Student: What surface does this nanobody cover on its target, a thioesterase domain-containing protein from Inhella?

Target: MEHVELSIGHPKTGSPCECTVWIVSRHATQAGAEVTWHAKVREAGQAERELSLRHTELMSGAMLLPPEVLAKSLLTQSLS

Starting binder: QVQLVESGGGSVQAGGSLRLSCAASGNVSSILVMGWFRQAPGKEREGVAALLTRNGETYYADSVKGRFTVSLDNAKNTVYLQMNSLKPEDTALYYCAALALPEDSTPENTTATVYWGQGTQVTVSA

Modelled complex:
């Protein structure tokens, strides 16, 4: 399974977070494919967290974005 | 919910320019990506341009790079598509789209969905 390593700043604190993100599933729905990502988030002084991030995907990808850019945006919003 | 209202479509001769606008309303703070898609008769809908609201990064289809520019006016929650050097192949129904969180999102389930405008026609004559 393909993983992406990302670094983000925590949106509330600014603390660096090291994240590993990968696609867990893609399911067809009436609104298009639903994509689920799994993420592990490592922040200094905190226990490692695990998150699920979901979005609807169109045939050309979610609005032309590279998958890691979309994952980073969803992850940042989830931590907010 | 997010509502999107497009404007600015029309007819123009090849080599001309048009500027499309898409005003967003409702839960605009939940929008992660705004962009433009187009669909010509008999073809599948394709992505044209996208903008990441967090930092302003832009992404373009190869067929429009150098000719089209997507931009955002945060004060008006409006995204624009400036289309220059238009070609007959650019003729299509252009849709504004936003990837955003629904109003019923929970902290434990971050799910983003796509909201669409109704589309605005662009016709480029040879």
């Amino acid at each position: 399974m393909e993983h992406v390593e990302l670094s983000i700043g925590h949106p509330k604190t600014g603390s660096p977070c090291e994240c590993t993100v990968w696609i867990v599933s893609r399911h067809a729905t009436q609104a298009g494919a639903e994509v689920t990502w799994h993420a592990k988030v490592r922040e200094a002084g905190q226990a490692e967290r695990e998150l699920s991030l979901r979005h609807t995907e169109l045939m050309s990808g979610a609005m032309l974005l590279p998958p890691e850019v979309l994952a980073k945006s969803l992850l940042t919003q989830s931590l907010s | 919910q997010v509502q999107l209202v497009e404007s600015g479509g029309g007819s123009v001769q090849a080599g001309g320019s048009l500027r499309l606008s898409c005003a967003a309303s409702g839960n605009v703070s939940s929008i992660l990506v705004m962009g433009w898609f187009r669909q010509a008769p008999g073809k599948e809908r394709e992505g044209v341009a996208a903008l990441l609201t967090r930092n302003g990064e832009t992404y373009y289809a190869d067929s429009v790079k150098g000719r089209f520019t997507v931009s955002l006016d945060n004060a008006k929650n409006t995204v624009y598509l400036q289309m220059n050097s238009l070609k007959p192949e650019d003729t299509a129904l252009y849709y504004c789209a936003a990837l955003a969180l629904p109003e019923d999102s929970t902290p434990e389930n971050t799910t983003a969905t796509v909201y669409w405008g109704q589309g605005t026609q662009v016709t480029v004559s040879a």

Tutor: It covers a strand around the target's R54, a loop carrying L58 and L65, and a helical face from V69 to S78. Numbering is sequential along each chain, not by an antibody scheme. All structures and outcomes here are computed, not measured. Each trial alters the binder and is compared with the template, the best design so far.

Student: What do you predict for target engagement with V33→T + L52→S + L101→P?

Tutor: Probably weaker engagement. In the template, binder V33 in CDR1 and L52 in CDR2 pack against target L65, with L52 also reaching V69, while L101 in CDR3 meets target Q77. The variant has no reliable pose, perhaps because it sheds nonpolar surface and constrains CDR3.

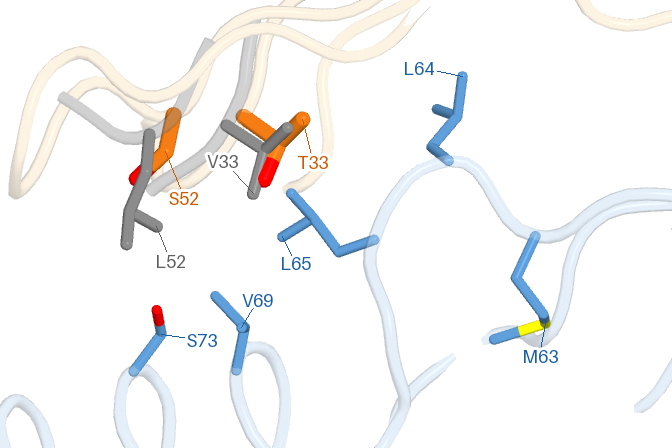
V33→T and L52→S near target L65 and V69, with old side chains gray, new ones orange and target residues blue. Each close-up shows one of several predicted models, with close polar atoms joined by dashes; a bond that most other predictions lack is treated as absent in the text.

Student: How would binding shift with R54→F + Y59→W + A112→T?

Tutor: It would likely weaken. In the template's CDR2, R54 touches target T76, and Y59 lies on target L65, P66 and V69. CDR3's A112 makes backbone hydrogen bonds with target R54 and T56. The variant cannot be placed confidently, so the cause is unclear.

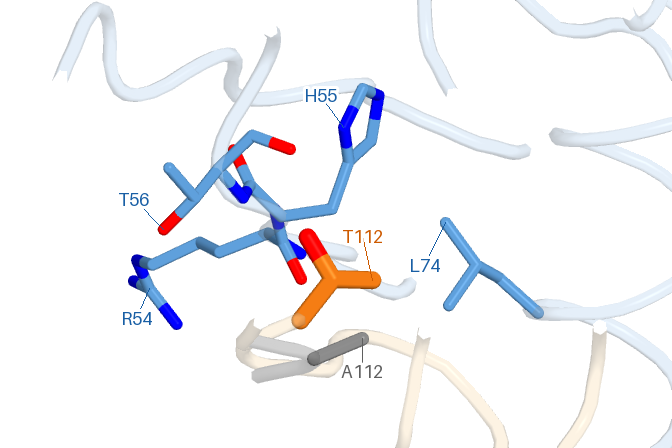
A112→T, laid onto the template's pose, beside target R54, H55 and T56.

Student: Following Y59→F + T110→Q, how does the binder compare with the template?

Tutor: It is predicted to bind comparably. Binder F59 keeps the tyrosine's contacts and adds target L64, suggesting the hydroxyl is dispensable. In CDR3, Q110 adds packing on target L53, and both it and binder E108 gain backbone bonds to target S52, without a clear benefit.

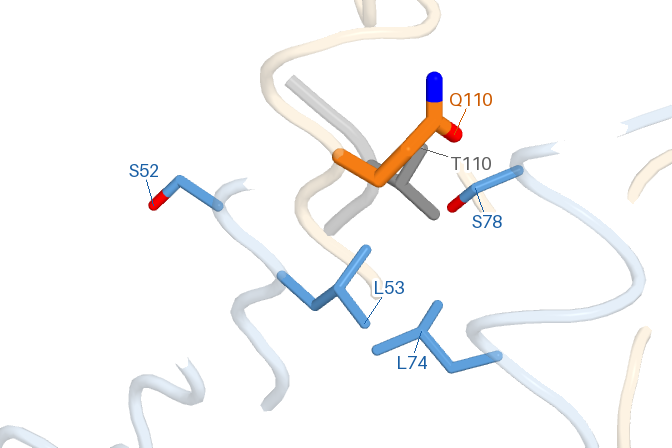
T110→Q near target S52, L53 and S78.

Student: Predict the consequence of V33→I + G56→N + T110→L.

Tutor: Probably no change in engagement. Binder I33 trades target L65 for M59, and CDR2's N56, like the glycine, makes no lasting contact. Binder L110 behaves much as glutamine does, while A112 loses its backbone bond to target T56.

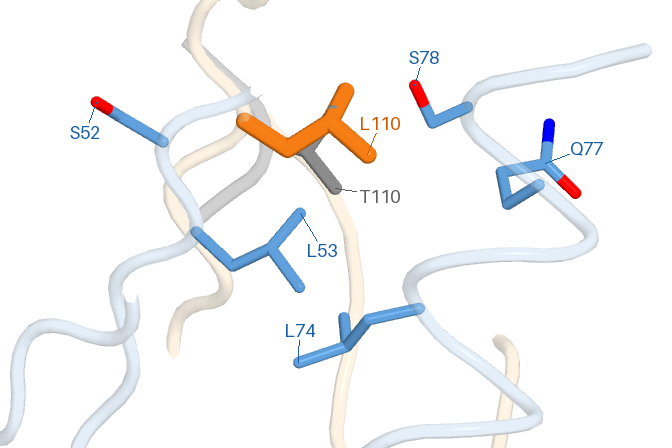
T110→L beside target S52, L53 and S78.

Student: What if the binder took on Y59→W + A97→F + A98→L?

Tutor: Binding would likely weaken, and no dependable pose emerges. Neither alanine, at the base of CDR3, steadily touches the target, so enlarging them may disturb the nanobody itself. Tryptophan might also fit poorly where the tyrosine meets target P66 and V69.

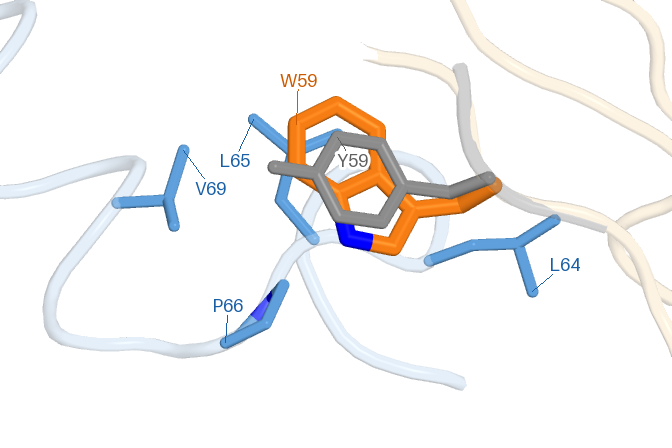
Y59→W, laid onto the template's pose, near target L65, P66 and V69.

Student: How does L32→Y + L52→F + L99→Y compare?

Tutor: It is expected to bind worse. In the template, CDR1's L32 rests on target L74 and Q77, and CDR3's L99 grazes target T56 and L70. Swapping these leucines and binder L52 for rings could crowd the helical face, though the pose is too uncertain to tell.

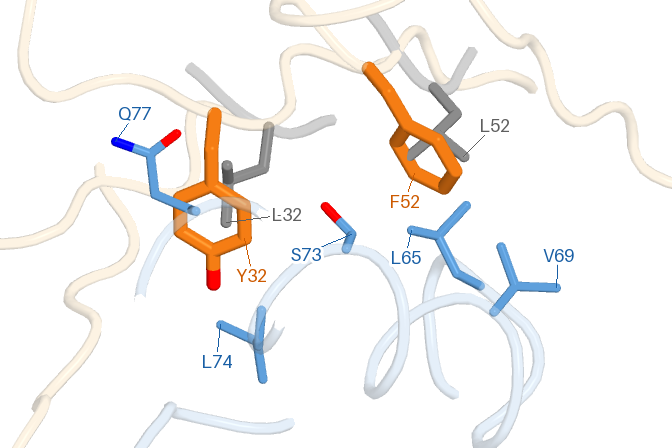
L32→Y and L52→F near target L65, V69, L74 and Q77.

Student: What should L52→S + A98→L do to engagement?

Tutor: Probably weaken it, again without a trustworthy pose. Serine offers little to replace leucine's packing on target L65 and V69. But both changes appear in earlier weaker variants, so either could be responsible.

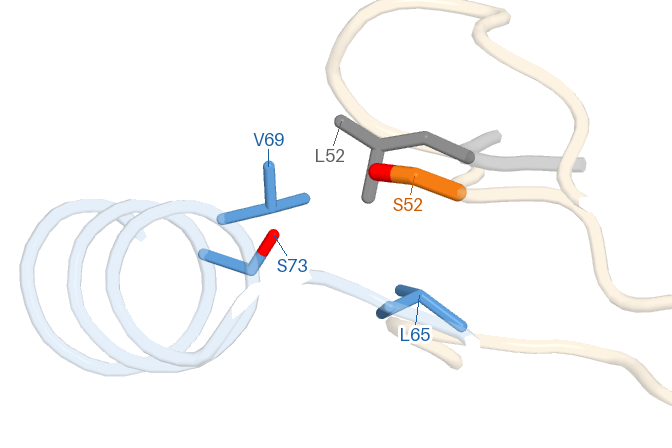
L52→S beside target L65, V69 and S73.

Student: How would binding respond to L52→F + L99→G + L101→F?

Tutor: It would likely weaken. The binder's leucines facing target L65 and Q77 become rigid rings, while glycine may loosen CDR3. With no convincing placement of the variant, these remain guesses.

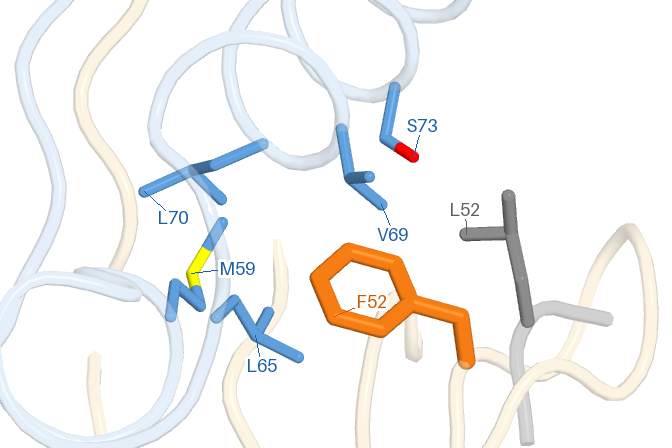
L52→F near target L65, V69 and L70.

Student: Where does V33→W + A50→S leave the binder?

Tutor: About level with the template in predicted binding. Binder W33 keeps target L65 and adds L58 and M63. In CDR2, A50 only brushes target L64 and L65, whereas S50 hydrogen-bonds to the backbone of target M63. There seems to be room here, but more contacts bring no evident gain.

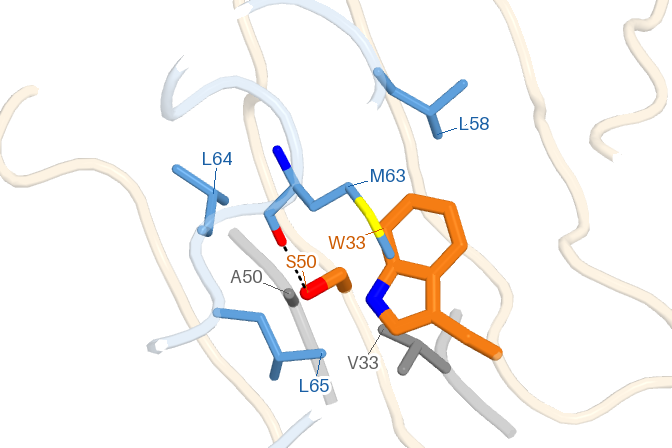
V33→W and A50→S by target L58, M63, L64 and L65.

Student: What do you expect from L32→Y + T110→V?

Tutor: Probably unchanged engagement. Binder Y32 keeps target L74 and Q77 and adds S73, so a ring can fit there. Binder V110 gains target S52 and L53, while A112 loses its bond to target T56. Such varied residues at binder 110 fare alike, perhaps because its hydrogen bonds use the backbone.

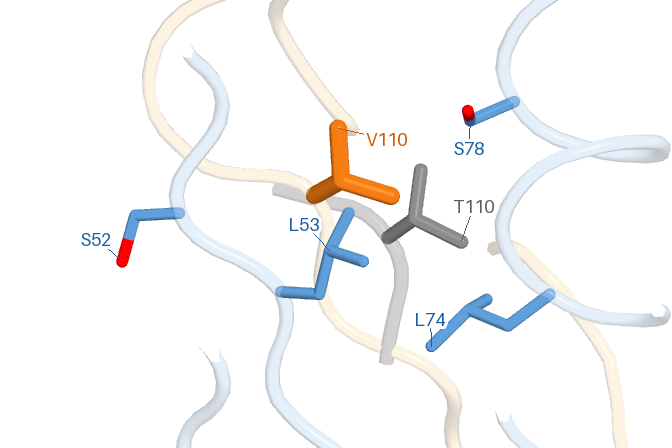
T110→V near target S52, L53 and S78.

Student: Would binding shift with Y59→Q + L101→F + A112→F?

Tutor: It would likely weaken, and the pose is unresolved. Glutamine removes the binder's ring from target L65, P66 and V69, a plausible cost. The phenylalanines add bulk where the template meets target Q77 and H55, but their effects cannot be separated.

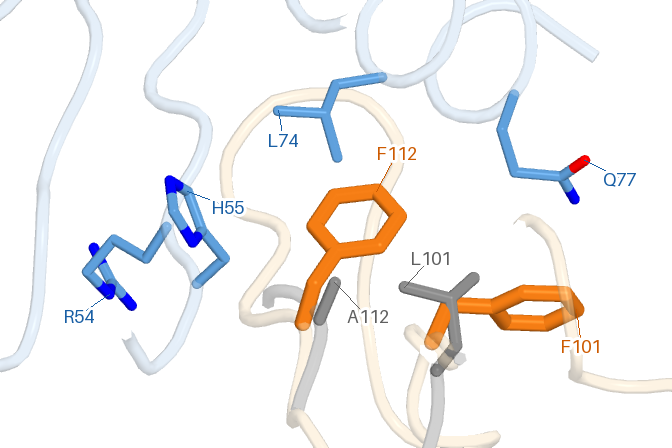
A112→F and L101→F near target H55, L74 and Q77.

Student: Following E108→S + A112→F + V114→N, how does the binder compare?

Tutor: It is predicted to bind better and becomes the template. Binder F112 keeps the alanine's contacts with target R54 and H55, loses the T56 bond, and reaches L74 and Q77, bridging strand and helix. Where valine barely reaches target T56, binder N114 bonds to its backbone and packs on L58. Binder S108 gains a backbone bond to target S52. Credit is shared, but A112→F evidently need not be harmful.

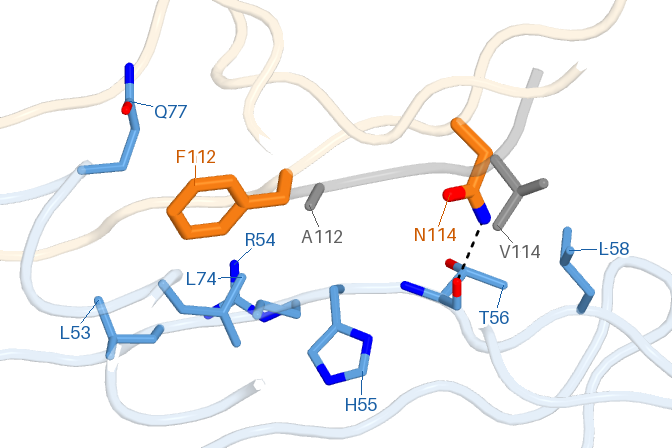
A112→F and V114→N among target H55, T56, L58, L74 and Q77.

Student: Predict the consequence of L52→R + L99→I + S108→I.

Tutor: Probably much weaker engagement, with no credible pose. Binder L52 now only skims target L65, V69 and S73, yet arginine would bring a charge to this largely nonpolar patch. The branched isoleucines might also disturb CDR3, including its backbone bond to target S52.

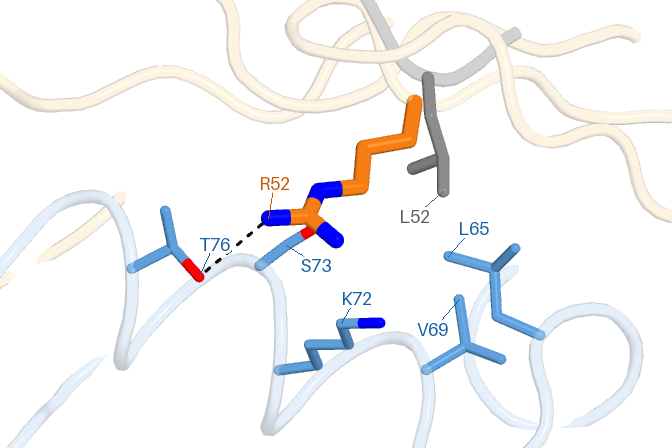
L52→R near target L65, V69, K72 and S73.

Student: How would binding move with L32→Y + R54→G + N109→R?

Tutor: It would likely weaken, and the placement is uncertain. Glycine removes the side chain touching target T76, and arginine at binder 109 in CDR3 might repel the nearby target R54. Since L32→Y is tolerated in an earlier trial, those seem likelier causes.

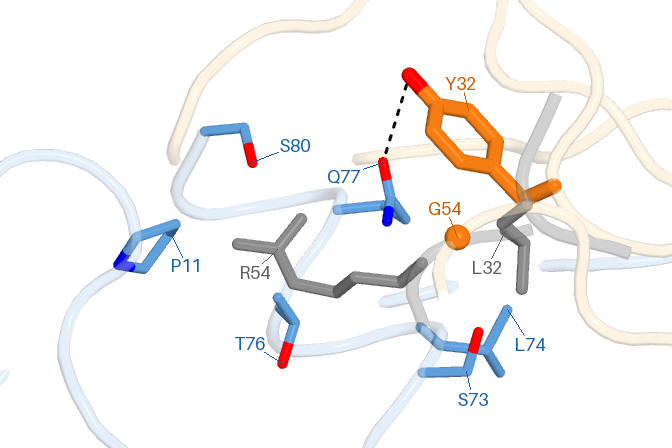
L32→Y and R54→G by target L74, T76 and Q77.

Student: How does L52→I + S108→E + N109→D compare with the template?

Tutor: It is expected to bind better and is carried forward. The restored binder E108 keeps the backbone bond to target S52 and forms a salt bridge with R49. Binder D109 turns a glancing contact with target R54 into a salt bridge. Binder I52 settles on target L65, and CDR1's S29 and S30 gain backbone bonds to target Q77. Charge complementarity plausibly helps, though no change is isolated.

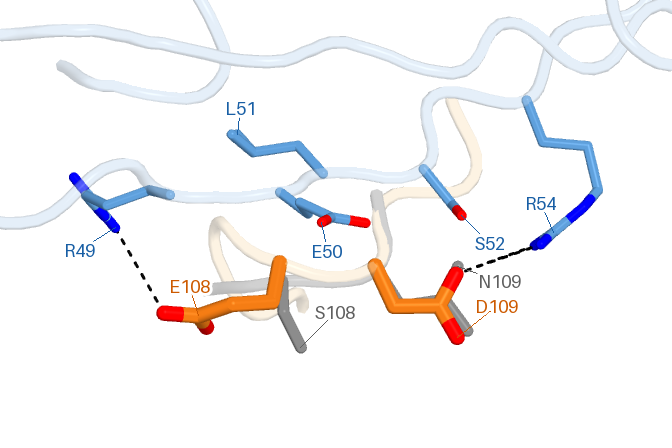
S108→E and N109→D along target R49, S52 and R54.

Student: What do you predict for A50→V + T111→D?

Tutor: Probably stronger engagement, making this the template. Binder V50 extends the alanine's packing from target L64 to L65. In CDR3, D111 still packs on target R54 but replaces threonine's hydrogen bond with a salt bridge. Either or both may contribute.

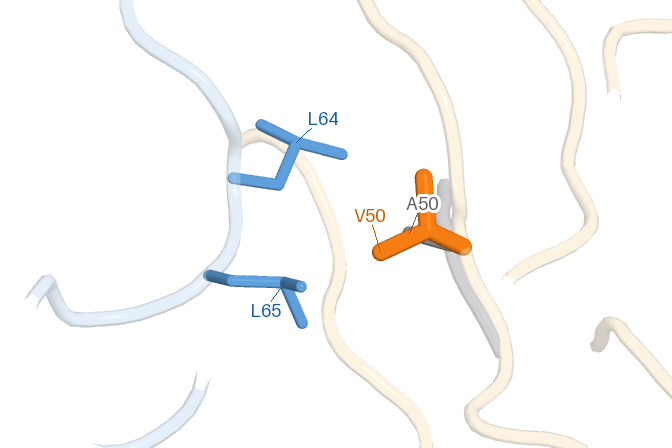
A50→V beside target L64 and L65.

Student: How would binding shift with R54→V + D111→T + F112→A?

Tutor: It would likely weaken greatly. Binder R54 touches target T76 and hydrogen-bonds to Q77 and S80; valine holds none of these. Binder T111 gives up the salt bridge to target R54, and A112 loses target L53, L74 and Q77. Binder E108's bridge to target R49 goes too. Gains elsewhere, including bonds to target T56, apparently cannot compensate.

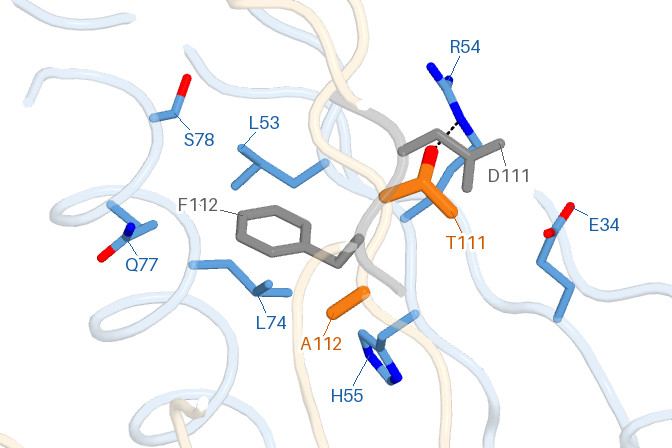
F112→A and D111→T near target L53, R54, L74 and Q77.

Student: Which design is best overall?

Tutor: The one carrying A50→V + L52→I + N109→D + T111→D + A112→F + V114→N. Its predicted binding is far better than the start's, with moderate confidence in the interface.

Final binder: QVQLVESGGGSVQAGGSLRLSCAASGNVSSILVMGWFRQAPGKEREGVAVLITRNGETYYADSVKGRFTVSLDNAKNTVYLQMNSLKPEDTALYYCAALALPEDSTPEDTDFTNYWGQGTQVTVSA

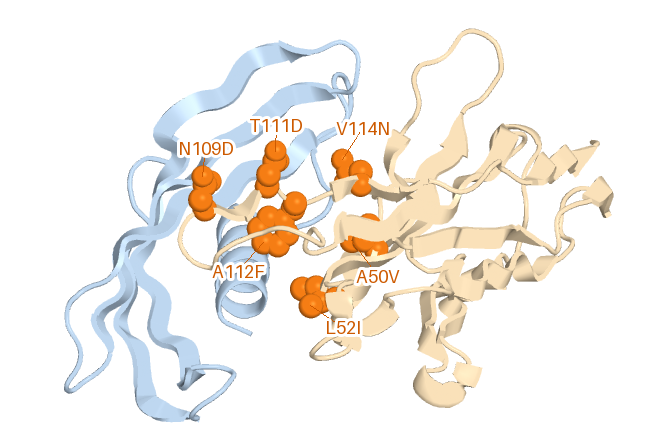
The final complex, with target pale blue, binder pale orange and side chains differing from the start as orange spheres.

Student: What does this target want from a binder?

Tutor: The predictions favor a CDR3 that pairs backbone to backbone with target S52 and R54, with acidic side chains at binder 108 and 111 facing target R49 and R54. Aspartate at binder 109 accompanies a gain, though its salt bridge is absent from the final model. They also favor phenylalanine at binder 112, spanning target H55 and L74, and asparagine at 114 for the backbone of target T56.

Around target L64 and L65, they favor aliphatic residues at binder 50 and 52 and tyrosine or phenylalanine at 59. Binder L32, R54 and L101 hold the helix around target Q77, and framework F37 and W116 cover target L58. Binder 110 is permissive.

Changes to avoid include serine, phenylalanine or arginine at binder 52, tryptophan or glutamine at 59, bulk at 97 and 98, and replacing binder R54, L99 or L101. Each appears only alongside other changes, so these cautions are inferences.